The starting design was a minibinder of 68 residues, folded into four helices and set against a DNA-binding transcriptional regulator of the PadR family from Actinomycetes.

Target sequence: MWIDVLLLAKLAERPRHGYELRKQVEESSGRALSNNSLYPALRRFAEAGAVTRTAQQQEGRPPRHVYTITDVGRELLHDLLAELPAELAGDPAEFLARLAGFGRLEPAERLRVLDAREKAVAAQRERLAKLGTGQVGPWSRLVLAEVRRRAEHEQDWLASLRTRAEQVSPELSPEHFPEHFPEEDSR

Starting binder sequence: SFVDRIEKRFKNMSDEEKEEFLKQLYNLLKNYPRFLKNIPRIFEIFKKYGVDPEVFEEFKEKVKELLE

Folding the sequences together gives this model.
Amino acid sequence: MWIDVLLLAKLAERPRHGYELRKQVEESSGRALSNNSLYPALRRFAEAGAVTRTAQQQEGRPPRHVYTITDVGRELLHDLLAELPAELAGDPAEFLARLAGFGRLEPAERLRVLDAREKAVAAQRERLAKLGTGQVGPWSRLVLAEVRRRAEHEQDWLASLRTRAEQVSPELSPEHFPEHFPEEDSR
Amino acid sequence: SFVDRIEKRFKNMSDEEKEEFLKQLYNLLKNYPRFLKNIPRIFEIFKKYGVDPEVFEEFKEKVKELLE
């Protein structure tokens, strides 16, 4: 689950309470995160020894919980980053969460994740190529055309990532990756 | 690999850190069974780097129950 990857990655940076952790995961993923996704994942990590939870007393308010990753949790994070299971490889969120953590992986591990993602995108493109369009309405044809265009773009983008993924850091620096979102740095 | 990374961590741990690590690792194995395939090599690491014999035996018994 992409949520598990991002939660552990944020806790690997420093201890955090749940409110802060939710905010950080939302900011790093660009996706809204519900408490129904966040706290069950944190509970599973605590039960698995991957995270410790401690109560922090607050004046005049109920205690808040601080979460801290353990050494076992850091190894779980690495395992989650290093593999993209076939059943998840079709979900861009699962791939992107792992891509964000490529700095923690060896080049061979990065390439394995890319191979899994590329295989899923190629399979999607094959399915789209086999679809007939004469039985669907014009709005559905518009959707199918856009989905095909996105899959082609995704395949090209993944190919472009492969060269960077093969490199052994520290040669990767800010000038080789965007420092800002393109819309924010459109000058 | 997972096992290679465990070995690197374990090599540098104090006796107290090793005991805590085994407790946390047991909970990981219980909740993430895909790591159970690594048990034979994990046992070799614990044997190689010296875990308290009573702690190691308790860990082995608890893991044996997971494999049943």

Three of the binder's helices lay against a largely helical patch of the target. From the first, Phe2, Arg5, Ile6 and Arg9 gathered around the target's Glu75. Arg5 formed a salt bridge to it and a hydrogen bond to target His78, while Arg9 bridged to both Asp71 and Glu75, close to the target's like-charged Arg74.

From the second helix, binder Phe21, Gln24 and Leu28 covered target Val72. Leu28 also touched Leu76 and made a backbone hydrogen bond with Ala48, and binder Asn27 and Asn31 rested on that alanine, with Asn31 hydrogen bonding to the backbone of target Glu47. Farther along the binder, Tyr32 in a loop and Phe35 in the third helix lay against target Leu76, and Arg34 paired with target Asp79.

All structures and binding outcomes here were computed, and none was tested by experiment. Each variant was made from, and compared with, the best design up to that point, called the baseline.

The binder bearing Phe2Leu was predicted to engage the target far less tightly than the baseline did. Phe2 had rested against target Glu75, and with leucine there the complex could not be modelled reliably. Leucine is also hydrophobic, but it lacks the broad, flat ring that may have covered the glutamate's carbon chain. That one contact hardly explained so large an effect.

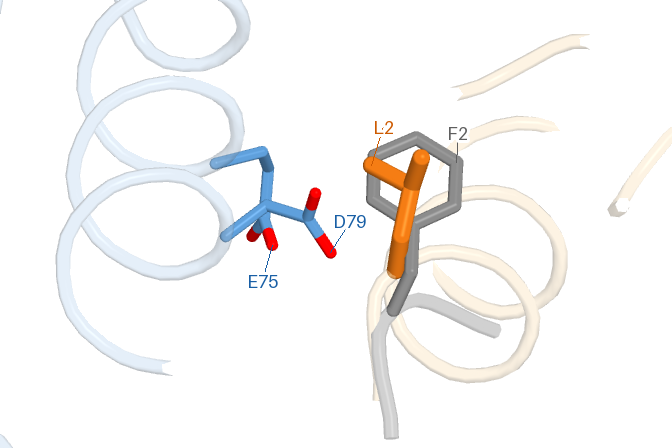
Phe2Leu beside target Glu75 and Asp79, with the old side chain gray, the new one orange and the target's residues blue, as in all the close-ups. Throughout, dashed lines are the polar contacts of just the one model drawn; the text counts only contacts that most of the models share.

The binder was next changed by Gln24Thr, and what followed for predicted binding was severe impairment. Gln24 had lain against target Thr70 and Val72, whereas the variant found no dependable placement. Threonine branches at its first side-chain carbon, which may have crowded Val72 or strained the binder's second helix.

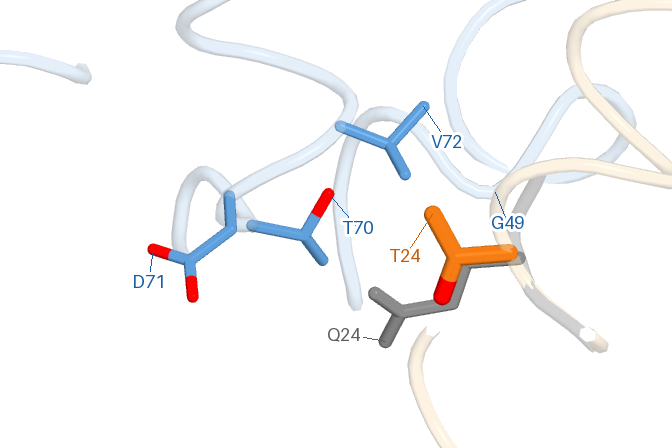
Gln24Thr laid onto the baseline pose, near target Gly49, Thr70, Asp71 and Val72.

Leu25Tyr was essentially neutral for computed binding. Leu25 had only grazed target Val72, and the larger tyrosine settled against it. Elsewhere, binder Gln24 gained contact with target Gly49, while Arg9 stopped packing against Glu75. There was evidently room for a ring here, but the extra contact brought no net benefit, and leucine was retained.

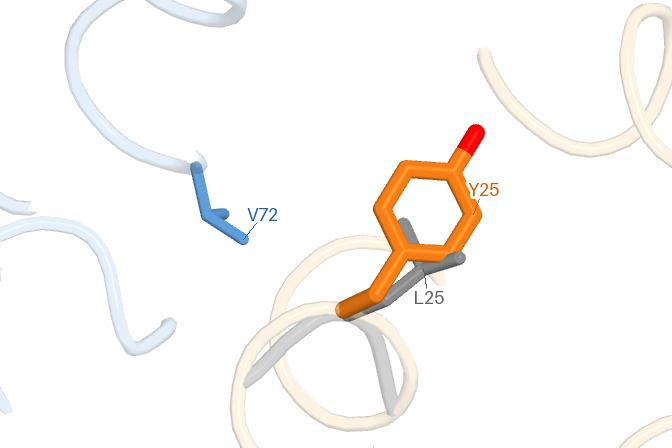
Leu25Tyr beside target Val72.

With Gln24Asn, the binder was predicted to hold the target more tightly than the baseline did. The amide, now one carbon shorter, kept its contact with target Val72 and lay against Gly49 instead of Thr70, although binder Arg9 lost its packing against Asp71. Glycine has no side chain, so a compact amide could plausibly nestle close to the backbone there. Shortness alone was not enough, given the threonine result, which suggested that shape or the amide itself mattered. Asn24 was carried into the new baseline.

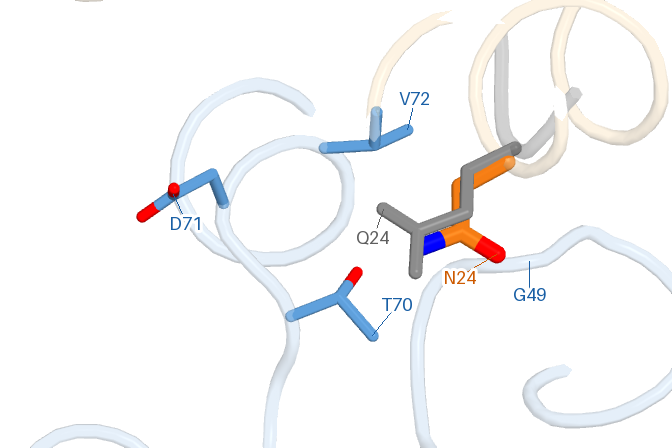
Gln24Asn among target Gly49, Thr70, Asp71 and Val72.

The substitution Arg9Pro brought a steep fall in modelled binding. Arg9 had formed salt bridges with target Asp71 and Glu75 and had lain along Arg74 and Glu75. No credible complex emerged with proline, which offers neither charge nor reach. It also lacks the backbone NH that a helix needs, so it may have distorted the first helix as well as removing the salt bridges.

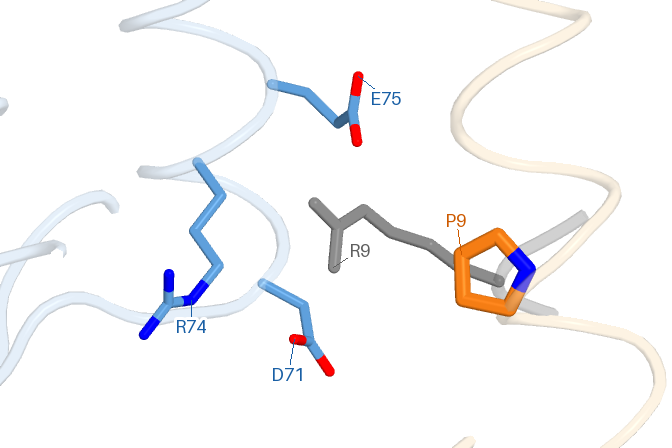
Arg9Pro laid onto the baseline pose, facing target Asp71, Arg74 and Glu75.

Arg5Met, Phe21Leu and Leu28His together were a large loss for predicted binding, and left the binder's position uncertain. Methionine could not reproduce the salt bridge from Arg5 to target Glu75 or its hydrogen bond to His78. Leucine offered less surface than Phe21 had spread over Asp71 and Val72, and histidine put a polar ring where Leu28 had met Val72 and Leu76. Any of these could have contributed, and their effects could not be separated.

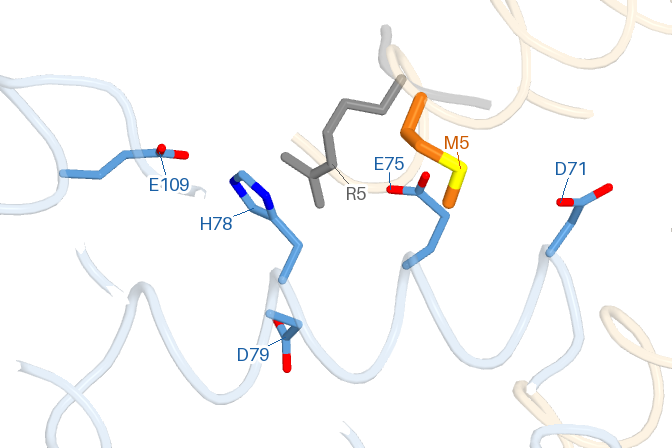
Arg5Met laid onto the baseline pose, near target Asp71, Glu75, His78 and Asp79.

A variant carrying Met13Phe, Phe21Asp and Arg34Gly was expected to bind much more weakly than the baseline. Binder Met13, in a loop, had touched target Asp71, Phe21 had covered Asp71 and Val72, and Arg34 had paired with Asp79. No trustworthy pose replaced that arrangement. An aspartate at position 21 would bring negative charge up to Asp71, and glycine would remove a salt bridge and could loosen the third helix. Neither these changes nor the bulkier residue at position 13 was isolated as the cause.

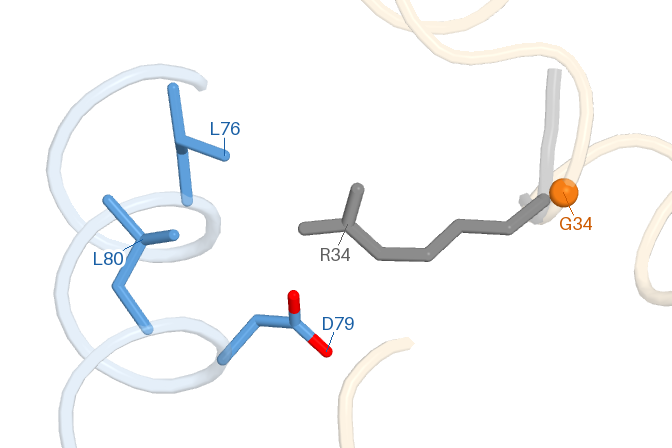
Arg34Gly laid onto the baseline pose, near target Leu76, Asp79 and Leu80.

When Arg34Ile was made alone, the computed result was a marked impairment of binding. The salt bridge to target Asp79 disappeared, Ile34 lay against target Pro85, and the whole binder shifted. Binder Phe2 and Arg5 moved from Glu75 to Asp79, Arg9 lost its salt bridge to Asp71, and Asn31 came against target Arg44. A branched, wholly nonpolar side chain may have favored a different resting place, at the expense of the first helix's original pairings.

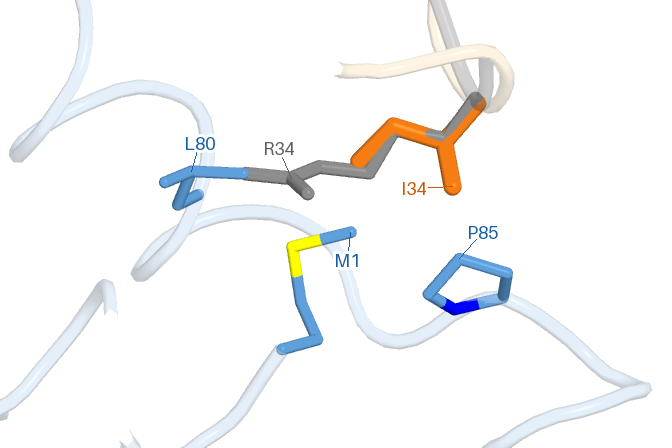
Arg34Ile with the old binder laid onto the new pose, near target Met1, Leu80 and Pro85.

Glu54Lys left predicted binding about where it was. The position lay in the binder's fourth helix, and neither residue made lasting contact with the target. That was consistent with the small effect of reversing its charge, and the substitution was not kept.

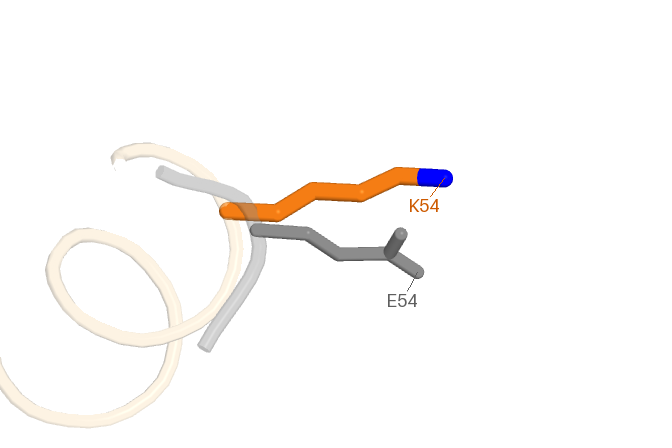
Glu54Lys, with no target residue close enough to be drawn.

The binder bearing Arg9Ser, Leu28Phe and Phe35Met was modelled as engaging the target far less tightly than the baseline, and it had no well-defined pose. Serine was uncharged and too short to replace the salt bridges from Arg9 to target Asp71 and Glu75. Phenylalanine may have overfilled the space Leu28 occupied beside Ala48, Val72 and Leu76, while flexible methionine replaced the ring that had rested on Leu76 and Asp79. The loss belonged to the combination.

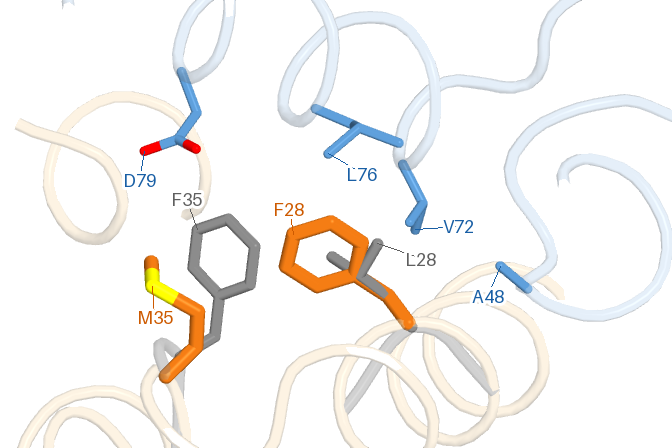
Leu28Phe and Phe35Met laid onto the baseline pose, against target Ala48, Val72, Leu76 and Asp79.

Arg9His, Asn24Phe and Tyr32Val were then combined, and predicted binding was heavily impaired. Again the binder could not be placed with confidence. Histidine, shorter and mostly uncharged, was unlikely to retain the salt bridges to target Asp71 and Glu75. Phenylalanine put a bulky ring where asparagine had fitted against Gly49 and Val72, and valine had much less reach than Tyr32 toward Ala48 and Leu76. Crowding at one site and a gap at another were plausible explanations, though neither was tested separately.

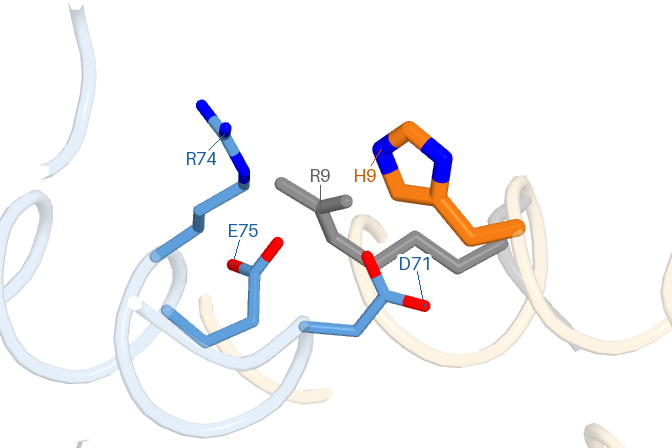
Arg9His laid onto the baseline pose, facing target Asp71, Arg74 and Glu75.

Asp15Pro, Glu20Ile and Glu61Arg together were a gain for computed binding. Positions 15 and 20 lay in the binder's second helix and position 61 in its fourth. None touched the target consistently before or after, so contacts did not explain the result. Removing acidic residues and adding an arginine made the binder more positive, which might have suited the acidic target patch, although the charge reversal at position 54 had done little. Proline near the start of a helix can also steady the fold. All three substitutions entered the baseline, with none credited individually.

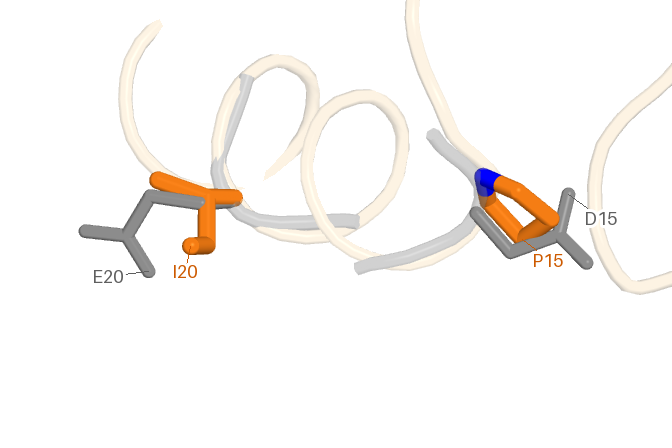
Asp15Pro and Glu20Ile, with no target residue close enough to be drawn.

With Arg9His, Arg34Tyr and Phe35Tyr, the binder was predicted to engage the target about as tightly as the baseline did. His9 gave up the arginine's salt bridges but hydrogen bonded to target Glu75, and Tyr34 made no persistent target contact. Tyr35 kept the packing against Leu76 and Asp79 and added a hydrogen bond to Asp79. Binder Arg5 traded its hydrogen bond to His78 for one to the Glu75 backbone and a salt bridge to Asp79, and Asn24 reached target Thr70.

The new bonds may have offset the lost ones. Neither Arg9 nor Arg34 was indispensable in this setting, so the collapse with isoleucine at position 34 probably involved more than a missing salt bridge. The baseline was unchanged.

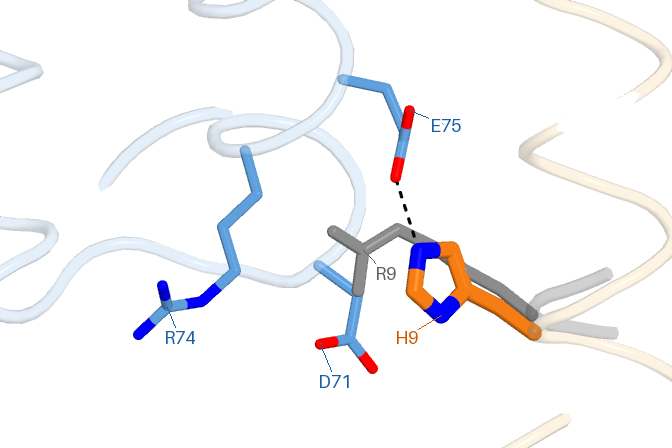
Arg9His facing target Asp71, Arg74 and Glu75.

The binder was changed by Phe35Tyr alone, and what followed was an enhancement of predicted binding. The ring stayed on target Leu76, while a hydrogen bond replaced its packing against Asp79. Binder Arg5 again let go of its hydrogen bond to His78 and bonded to Asp79 and the Glu75 backbone, Ile6 came against Glu75, and Arg34 released Asp79.

Tyrosine seemed well suited to this boundary, offering a ring to the leucine and a hydroxyl to the carboxylate. The comparison also implied that Arg9His and Arg34Tyr, taken together, had cancelled this benefit in the preceding variant. Tyr35 joined the baseline.

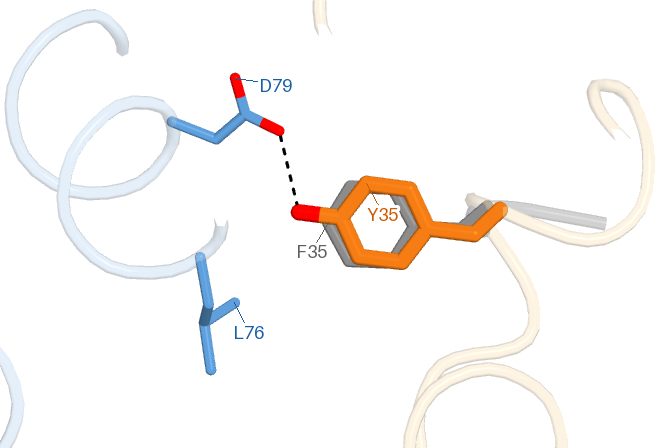
Phe35Tyr beside target Leu76 and Asp79.

Arg5His, Leu25Tyr and Leu28Asp amounted to a major loss for modelled binding, with no reliable pose. Histidine was unlikely to span target Glu75 and Asp79 as Arg5 had, and aspartate placed a charge where Leu28 had covered nonpolar Val72 and Leu76. Tyrosine at position 25, on the edge of Val72, had been tolerated alone in an earlier baseline. That cast more suspicion on the other two substitutions without distinguishing between them.

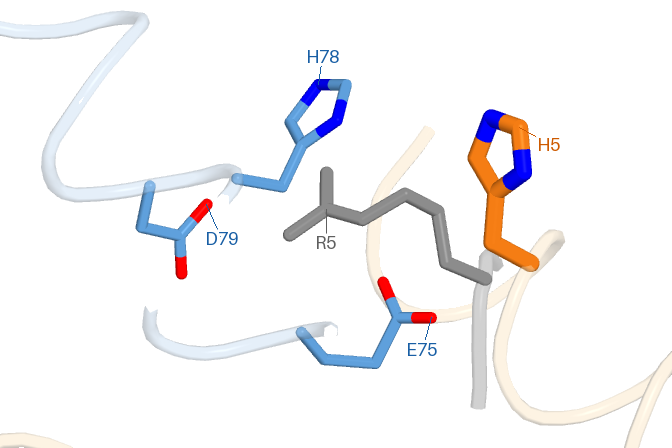
Arg5His laid onto the baseline pose, near target Glu75, His78 and Asp79.

The best design overall carried Asp15Pro, Glu20Ile, Gln24Asn, Phe35Tyr and Glu61Arg. It was predicted to bind far better than the starting design, through a confidently modelled interface in which binder Arg34 now paired with target Glu83.

Final binder sequence: SFVDRIEKRFKNMSPEEKEIFLKNLYNLLKNYPRYLKNIPRIFEIFKKYGVDPEVFEEFKRKVKELLE

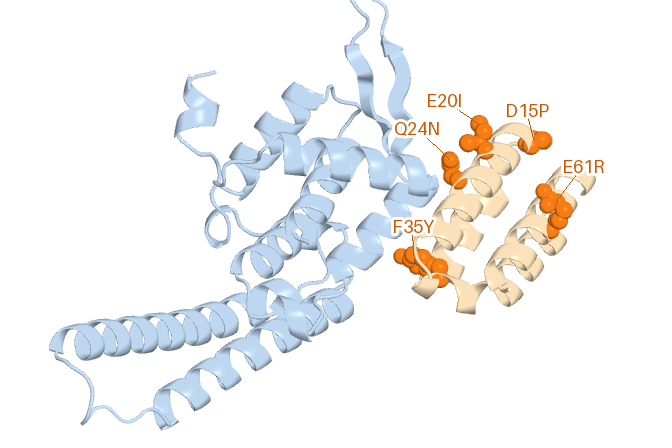
The whole final complex, with the target pale blue, the binder pale orange and the side chains that differ from the start shown as orange spheres.

For this target, the predictions favored nonpolar cover over Ala48, Val72 and Leu76, supplied by binder Phe21, Leu28 and Tyr32, with positive charges and hydrogen-bond donors facing Asp71, Glu75, Asp79 and Glu83. Arg5, Arg9 and Arg34 met those acids, and Phe2 lay against Glu75. The clearest individual preferences were for a compact amide at binder position 24, beside target Gly49, and a tyrosine at position 35, where target Leu76 adjoins Asp79. Changes away from the interface could also help, for reasons the contacts did not reveal.

The predictions argued against leucine at binder position 2, proline at 9, threonine at 24 and isoleucine at 34. They also gave reason to avoid replacing Arg5, Phe21, Leu28 or Tyr32, especially with an acid at 21 or 28, although those positions were only ever changed in combinations.